# Reshaping a minibinder against a DUF6969 family protein

The binder covers a surface where helices meet loops on a DUF6969 family protein from the Brucella/Ochrobactrum group. Aromatic and aliphatic side chains form a hydrophobic patch there, accompanied by charged groups and exposed backbone.

The target sequence: MISSAAKERAAQEMAYCENILAKSGSGVLLRILPAQGLKTWKHYPEKDVYDHATGAQWYYHCHDDAERQGEHGHFHCFVRPDGPESSPCHLIAISVDARGKLRRLFTVNQWVVGDQWYDAERTNGYLERFNIELADPDFLVNRWLTAVVTQYEAEIIRLNLERDSYVESLGRDISDVGSDRNIEILSALKL

The starting 65-residue minibinder: MRRKYSKKTIENIKMMILYRFGVDPEKVDKVYDYVVDKIDEEGADLSDVKSLLEVIDEFKDEYQV

The predicted pose of the binder on its target:
């Protein structure tokens, strides 16, 4: 778990990135989305962002699912603990409104992202590795997303614990739960 | 010779400059020209964030001394 100083530095980094984007006439979503409209289920960028130094991976999209008005889409954040050929571990989803303002943190069932199942202890153990220091698709977006995950480390840890508690409460085989398309969001926190 | 950079590459370099210098349009253009000249001269990899930040920081040190 990060220190209070590290959490504060992450909050400052997040705000700095947002301020620079805003003053340049841009925003998080404007830097990563095509000039033409967003397509449902498409990854933005088309190839997921992957940082070979850390194993961190992310993409942005939205689905057809009814979201509350005010949410545009969400980022999916992963770590590949054993290199680019290994199965990714989903850490968290981060939803934003159309202006790129944070709205929710949430965890998703296995079928949603197609990852291998990692329990909360393992998932949370990889969280500190989420760090993107790449120019593509946009350096400020990569630093911003890294800062968001770092700033909300405690909340993400709690959400992954809640995720596993919810799955356990269903009293079903874990592989059966993981493929059940009627079970999508496992835990969530409005910001 | 002269290197052609995609619009996306140009924007990415400028975002890294903004990250280091903040929003100052005059500085962005000057730093960008310096970075491009250094890359063309030395053949640096445009996908290598570490190398690009080093070139940007070199200008910052020289300009502000």
């Amino acid at each position: 778990m990060i220190s209070s100083a590290a959490k504060e530095r992450a909050a400052q980094e997040m705000a700095y990135c947002e301020n620079i984007l805003a003053k340049s006439g841009s925003g998080v979503l404007l830097r990563i989305l095509p000039a033409q409209g967003l397509k449902t289920w498409k990854h933005y960028p088309e190839k997921d962002v992957y940082d070979h130094a850390t194993g961190a991976q992310w993409y942005y999209h939205c689905h057809d699912d009814a979201e509350r008005q005010g949410e545009h889409g969400h980022f999916h954040c992963f770590v590949r603990p054993d290199g680019p050929e290994s199965s990714p571990c989903h850490l968290i989803a981060i939803s934003v409104d159309a202006r790129g303002k944070l709205r929710r943190l949430f965890t998703v069932n296995q079928w949603v992202v197609g990852d291998q199942w990692y329990d909360a202890e393992r998932t949370n153990g990889y969280l500190e590795r989420f760090n993107i220091e790449l120019a593509d698709p946009d350096f400020l977006v990569n630093r911003w997303l890294t800062a968001v995950v770092t700033q909300y480390e405690a909340e993400i840890i709690r959400l992954n614990l809640e995720r596993d508690s919810y799955v356990e409460s269903l009293g079903r085989d874990i592989s059966d739960v993981g493929s059940d398309r009627n079970i999508e969001i496992l835990s969530a926190l409005k910001l | 010779m002269r290197r052609k950079y995609s619009k996306k590459t140009i924007e990415n370099i400028k975002m890294m400059i903004l990250y280091r210098f903040g929003v100052d349009p005059e500085k962005v253009d000057k730093v960008y020209d310096y970075v491009v000249d250094k890359i063309d001269e030395e053949g640096a990899d445009l996908s290598d964030v570490k190398s690009l930040l080093e070139v940007i920081d070199e200008f910052k040190d020289e300009y502000q001394v």

The patch includes target Tyr16, Ile20, Phe139 and Leu140, while target Glu13, Arg31 and the loop from Glu133 to Asp138 offer polar partners. The binder's first helix supplies most contacts, aided by the following loop and the third helix. All structures and binding outcomes described here are computational predictions, not measurements. Each step modifies the best design so far and is compared with it.

## Step 1: M16F/L18A

In the binder's first helix, Met16 rests on target Phe139 and Leu18 on target Ile20. Replacing them with phenylalanine and alanine is predicted to be severely damaging. No reliable binding mode emerges. A rigid ring may crowd target Phe139, or alanine may cover too little surface, but these effects cannot be separated.

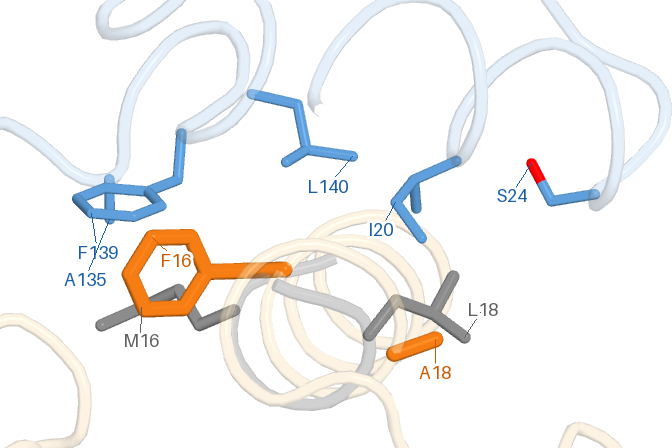
M16F/L18A overlaid on the earlier pose near target Ile20 and Phe139, with old side chains gray, new ones orange and target residues blue. Each close-up shows one of several predicted models, with close polar atoms joined by dashes; the description keeps to bonds found in a majority of the models.

## Step 2: E11Q/V23G

Binder Glu11, in the first helix, forms a salt bridge with target Arg31, and loop residue Val23 lies against target Ile20 and Lys23. Glutamine and glycine in their places are predicted to stabilize the complex greatly, and both are carried forward.

Gln11 still contacts target Arg31, while Gly23 only grazes valine's former partners. The backbone of binder Gly22 now hydrogen-bonds to target Tyr16 and Lys23. Removing the branched side chain may let the loop settle closer, although neither change is tested alone.

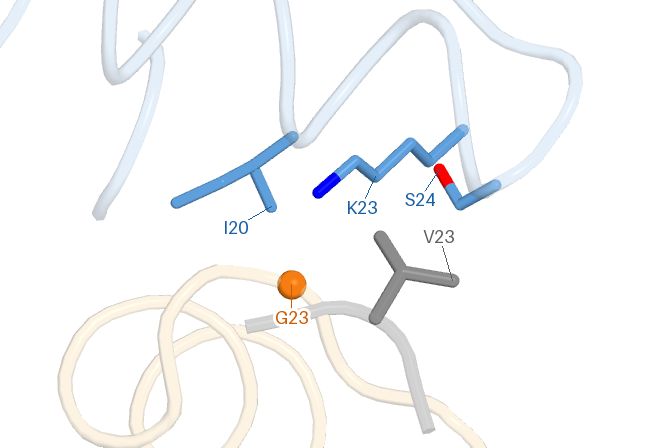
V23G beside target Ile20, Lys23 and Ser24.

## Step 3: G22Q/V49M

Glutamine replaces binder Gly22, which makes those backbone bonds, and methionine replaces Val49, a third-helix residue nestled against target Leu134, Ala135 and Phe139. The pair is predicted to destabilize the complex markedly. Gln22 touches target Tyr16 but loses the backbone bonds. That loss may outweigh Met49's added contact with target Glu133 and a new hydrogen bond from binder Gln11 to target Arg31.

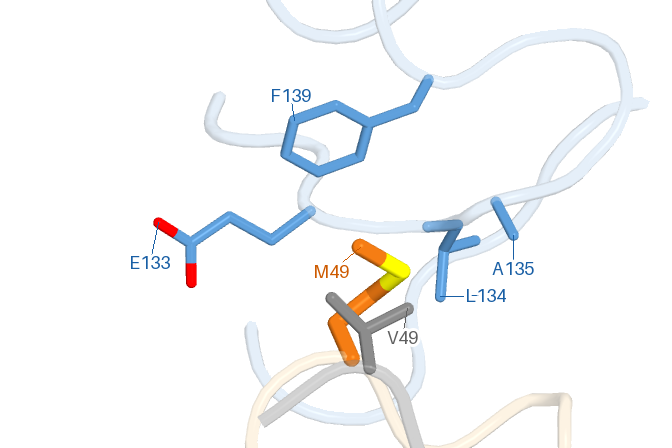
V49M among target Glu133, Leu134, Ala135 and Phe139.

## Step 4: K8H/M15K/M16Y/V49R

These changes affect first-helix Lys8, which bonds to the backbone of target Pro137, Met15, which contacts target Leu140, and Met16 and Val49, which share target Phe139. Together they are predicted to be highly damaging. The binder has no dependable placement, possibly because charged side chains now face hydrophobic surface.

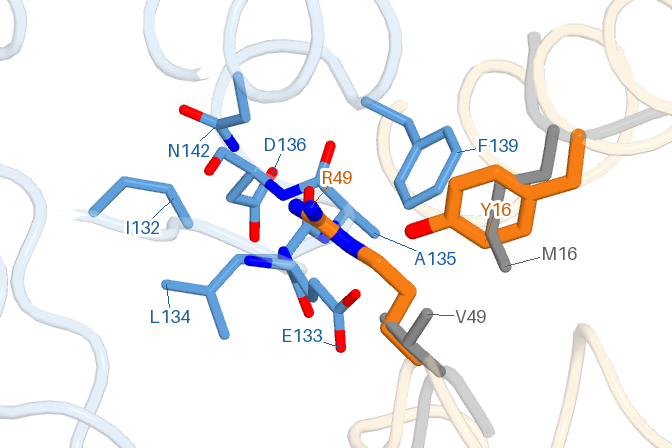
V49R and M16Y overlaid on the earlier pose near target Leu134, Ala135 and Phe139.

## Step 5: M15T/L18R/G23F

Binder Met15 sits against target Leu140, while Leu18 and Gly23 brush the target helix around Ile20. Threonine, arginine and phenylalanine here are predicted to destabilize the complex sharply. The new contacts are uncertain, but phenylalanine may prevent the close loop approach that glycine allows.

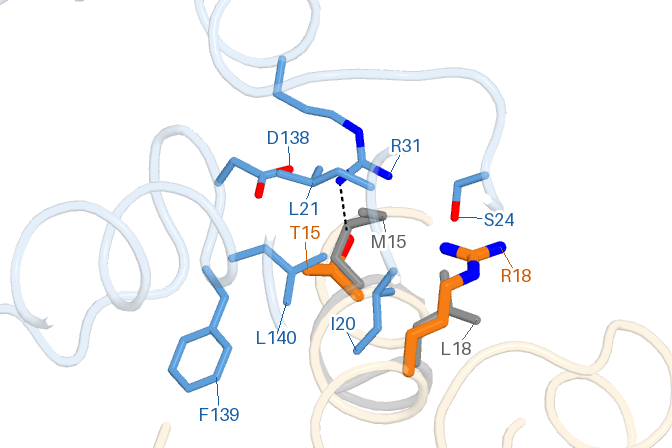
M15T and L18R near target Ile20, Arg31 and Leu140.

## Step 6: L18V/V49L

Binder Leu18, lightly touching target Tyr16, Ile20 and Ser24, is shortened, and Val49, against target Leu134, Ala135 and Phe139, is lengthened. The exchange is predicted to be very damaging. No convincing arrangement results, which suggests that side-chain shape matters in addition to hydrophobicity at one or both positions.

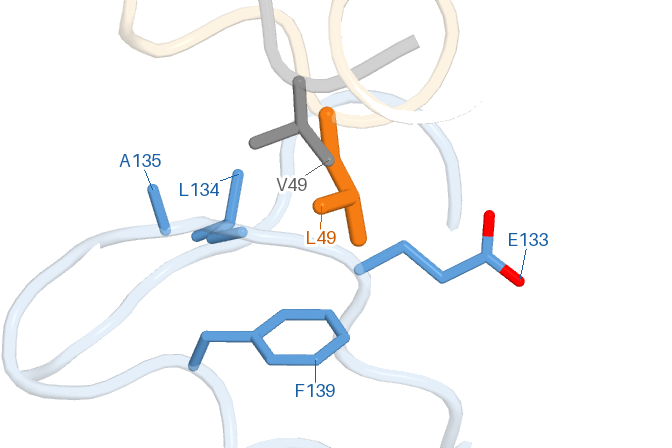
V49L beside target Leu134, Ala135 and Phe139.

## Step 7: K8E/Y19F/R20V/L53M

Among the binder residues changed here, Tyr19 lies on the hydrophobic patch and hydrogen-bonds to target Glu13, and Lys8 bonds to target Pro137. Arg20 and Leu53 skim target Tyr16 and Phe139, respectively. The combination is predicted to be damaging. Phe19 retains much of the packing but lacks the hydroxyl for target Glu13, and Glu8 makes no lasting contact. Since Val20 and Met53 remain peripheral, the lost hydrogen bonds are a plausible cause.

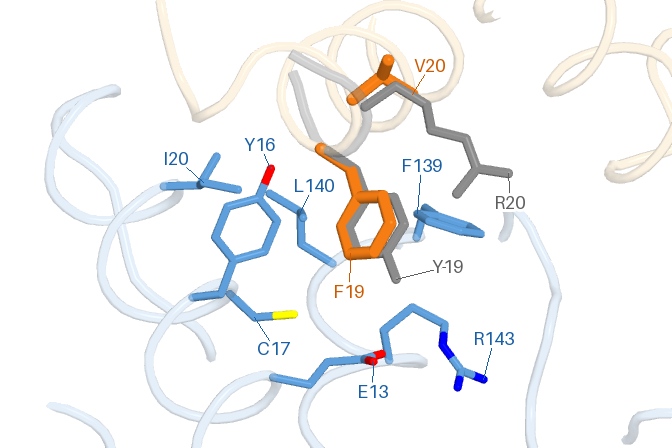
Y19F and R20V near target Glu13, Tyr16, Phe139 and Leu140.

## Step 8: K8I/V49L

Isoleucine replaces binder Lys8, the partner of target Pro137, and leucine replaces Val49 beside target Ala135. These changes are predicted to destabilize the complex severely, leaving its geometry unresolved. Isoleucine cannot supply lysine's hydrogen bond, and the recurrence of V49L suggests, without proving, that leucine fits poorly.

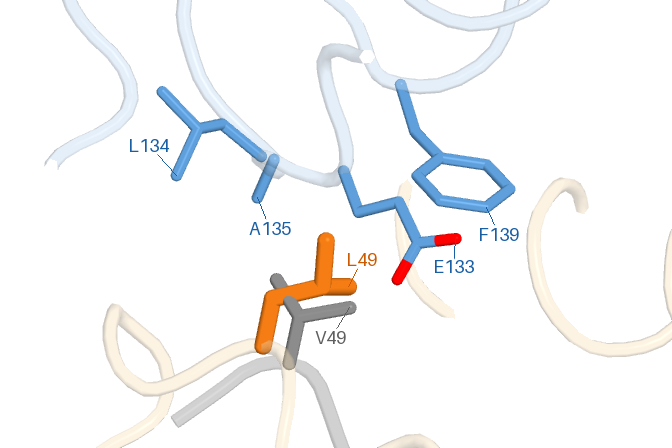
V49L with target Glu133, Leu134, Ala135 and Phe139.

## Step 9: E26D/K30E/L53F

Binder Glu26, in a loop, and Lys30, in the second helix, have no persistent target contact, while third-helix Leu53 just reaches target Phe139. Changing them to aspartate, glutamate and phenylalanine is predicted to be advantageous, and all three are kept. Phe53 packs against target Phe139, whereas Asp26 and Glu30 stay off the interface. Fuller aromatic contact is the likeliest explanation, although the altered charge could contribute.

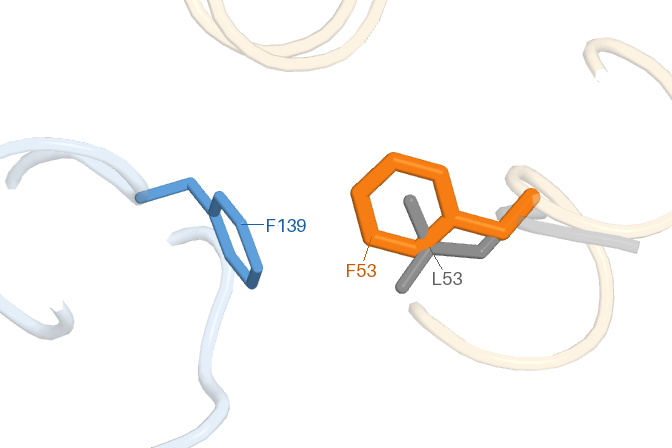
L53F beside target Phe139.

## Step 10: Q11D/M15R/V49W

Binder Gln11 contacts target Arg31, Met15 meets target Leu140, and Val49 adjoins target Ala135. Introducing aspartate, arginine and tryptophan is predicted to be strongly damaging. No clear binding mode remains. Tryptophan may be too large for valine's site, and Arg15 may repel target Arg31.

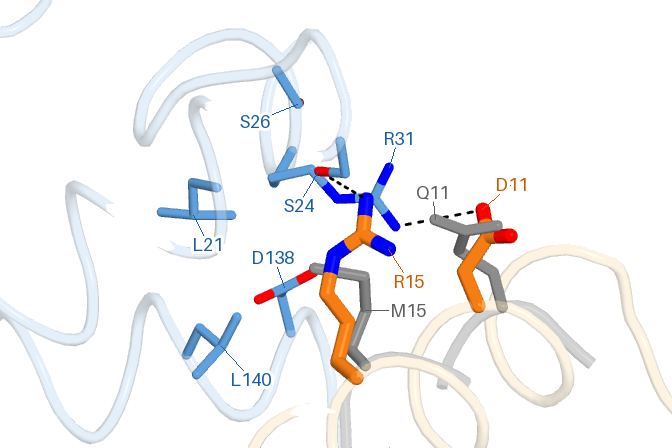
M15R and Q11D near target Arg31, Asp138 and Leu140.

## Step 11: K8L/L18K/Y19R/G22K

This step alters binder Lys8, bonded to target Pro137 but close to the like charge of target Arg31, along with Leu18, Tyr19 and Gly22 around target Tyr16. It is predicted to destabilize the complex greatly. The binder cannot be placed with confidence, perhaps because positive charges replace both the central aromatic ring and a flexible glycine.

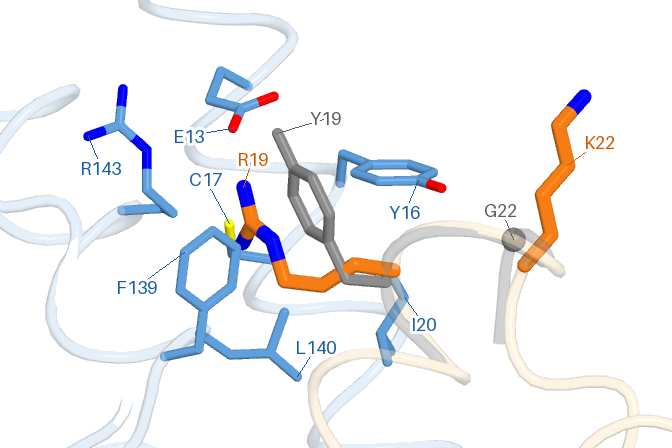
Y19R and G22K overlaid on the earlier pose near target Glu13, Tyr16 and Arg143.

## Step 12: M15S/P25A/S47H

Binder Met15 leans on target Leu140, while loop residues Pro25 and Ser47 lack steady partners. Serine, alanine and histidine are predicted to be tolerated, with essentially no net effect, and are not adopted. Ser15 keeps that contact and hydrogen-bonds to target Arg31 and Asp138. His47 bonds to target Asp136 and Lys8 to the backbone of target Arg31, but binder Asn12 loses its packing against target Ala135. The new bonds may only repay the cost of displacing water.

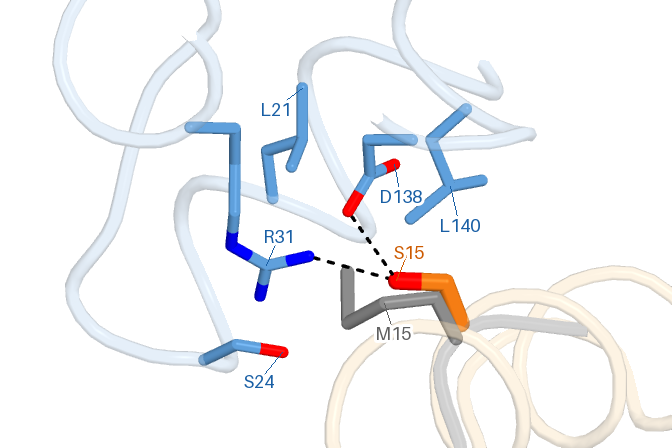
M15S among target Arg31, Asp138 and Leu140.

## Step 13: K8F/M15Q/G23V/V49A

The changes span the interface, taking in binder Lys8 at target Pro137, Met15 at target Leu140, Gly23 near target Lys23 and Val49 at target Phe139. Their joint effect is predicted to be severely damaging. Without a trustworthy structure the cause is unclear, though restoring Val23 may displace the loop and Ala49 may leave a gap.

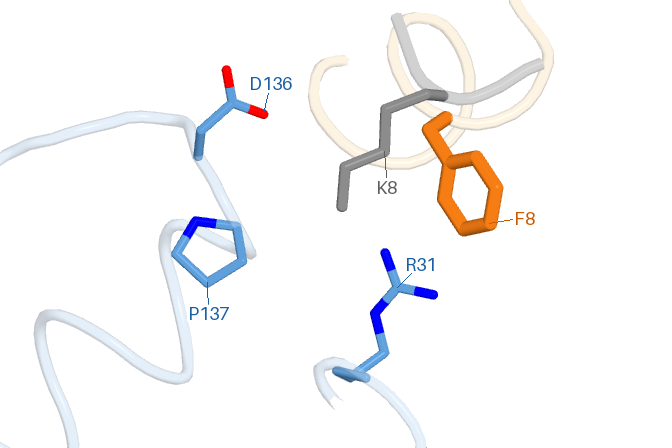
K8F overlaid on the earlier pose near target Arg31, Asp136 and Pro137.

## Step 14: N12D/L18F/Y19R/F53L

Before these substitutions, binder Asn12 hydrogen-bonds to target Asp136, Leu18 grazes target Ile20, and Tyr19 and Phe53 both meet target Phe139. The set is predicted to destabilize the complex strongly, with no well-defined docking. Asp12 may be repelled by the acidic target loop, and losing the rings at positions 19 and 53 probably costs packing.

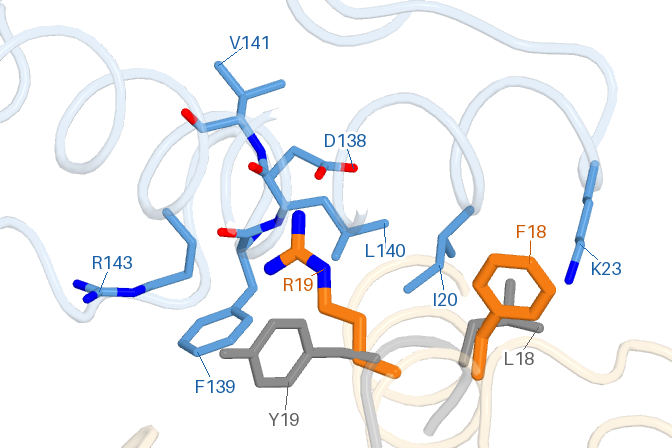
Y19R and L18F overlaid on the earlier pose near target Ile20, Phe139 and Leu140.

## Step 15: Y19H/V49N/F53Y

Binder Tyr19, Val49 and Phe53 all pack around target Phe139. Substituting histidine, asparagine and tyrosine is predicted to be highly damaging. New contacts cannot be assigned reliably, but more polar side chains presumably suit this hydrophobic surface poorly.

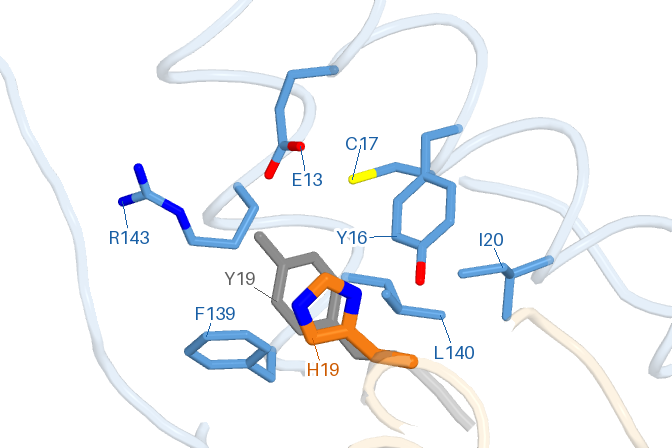
Y19H overlaid on the earlier pose near target Glu13, Tyr16 and Phe139.

## Step 16: N12H/L18V/V49L

Histidine replaces binder Asn12, which contacts target Ala135 and Asp136, alongside changes to Leu18 near target Ile20 and Val49 on target Phe139. The trio is predicted to destabilize the complex substantially. No credible binding mode appears, as with L18V/V49L alone, so the effect of histidine remains unknown.

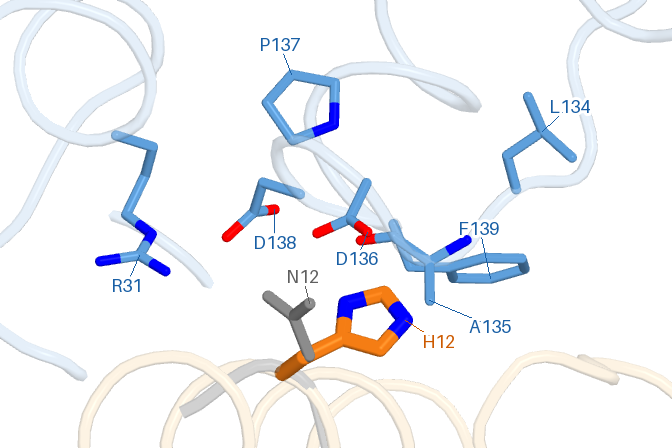
N12H overlaid on the earlier pose near target Ala135, Asp136 and Asp138.

## Step 17: M15S/P25A/V28L/D45S

Serine replaces binder Met15 at target Leu140, while loop residues Pro25 and Asp45 and second-helix Val28, none in steady target contact, also change. This combination is predicted to be advantageous and is retained.

Ser15 still touches target Leu140 and hydrogen-bonds to target Arg31. Binder Lys8 leaves target Pro137 and the charge of Arg31 to bond with the backbone of target Leu33. Binder Asn12 gains a bond to the backbone of target Ala135 and contact with target Asp138. Because M15S/P25A brings no gain alongside S47H, the benefit may depend on indirect effects of V28L or D45S, or on keeping Ser47.

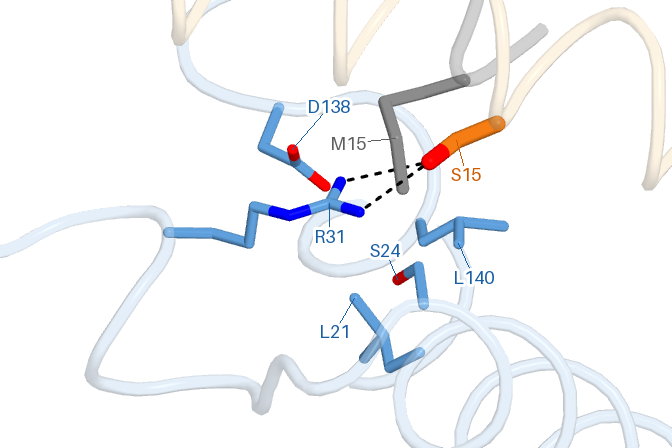
M15S beside target Arg31, Asp138 and Leu140.

## The resulting design

The best design overall comes from step 17 and carries E11Q/M15S/V23G/P25A/E26D/V28L/K30E/D45S/L53F. Its interface is confidently modelled, and its complex is predicted to be far more stable than the starting one.

Its sequence: MRRKYSKKTIQNIKSMILYRFGGDADKLDEVYDYVVDKIDEEGASLSDVKSLFEVIDEFKDEYQV

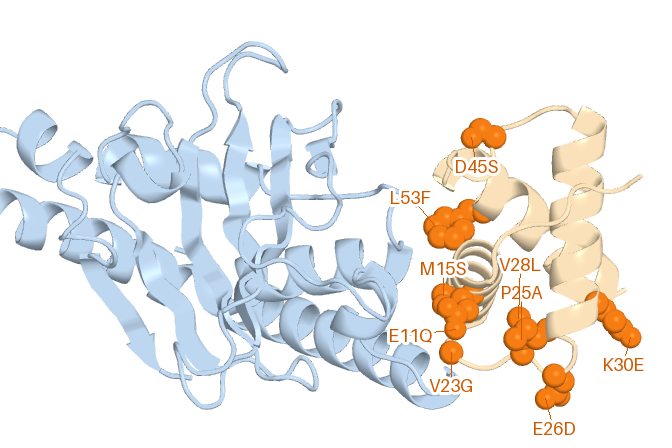
The whole final complex, with the target pale blue, the binder pale orange and side chains that differ from the start as orange spheres.

## What the target wants from a binder

The predictions favor hydrophobic packing around target Phe139, supplied by binder Met16, Tyr19, a compact Val49 and an aromatic Phe53. Tyrosine suits position 19 because its ring covers the patch while its hydroxyl reaches target Glu13. Binder Leu18 covers target Ile20, and glycines at 22 and 23 appear to let the backbone bond to target Tyr16 and Lys23.

At the rim, the favored side chains form hydrogen bonds: binder Lys8 and Asn12 to target backbone, Ser15 to target Arg31, and Ser47 to target Asp136. Methionine also serves at position 15.

The predictions disfavor combinations that put charge on the hydrophobic patch, enlarge the loop glycines, or replace binder Lys8, Leu18, Tyr19 or Val49. Because every step combines changes, these preferences for individual positions remain inferences.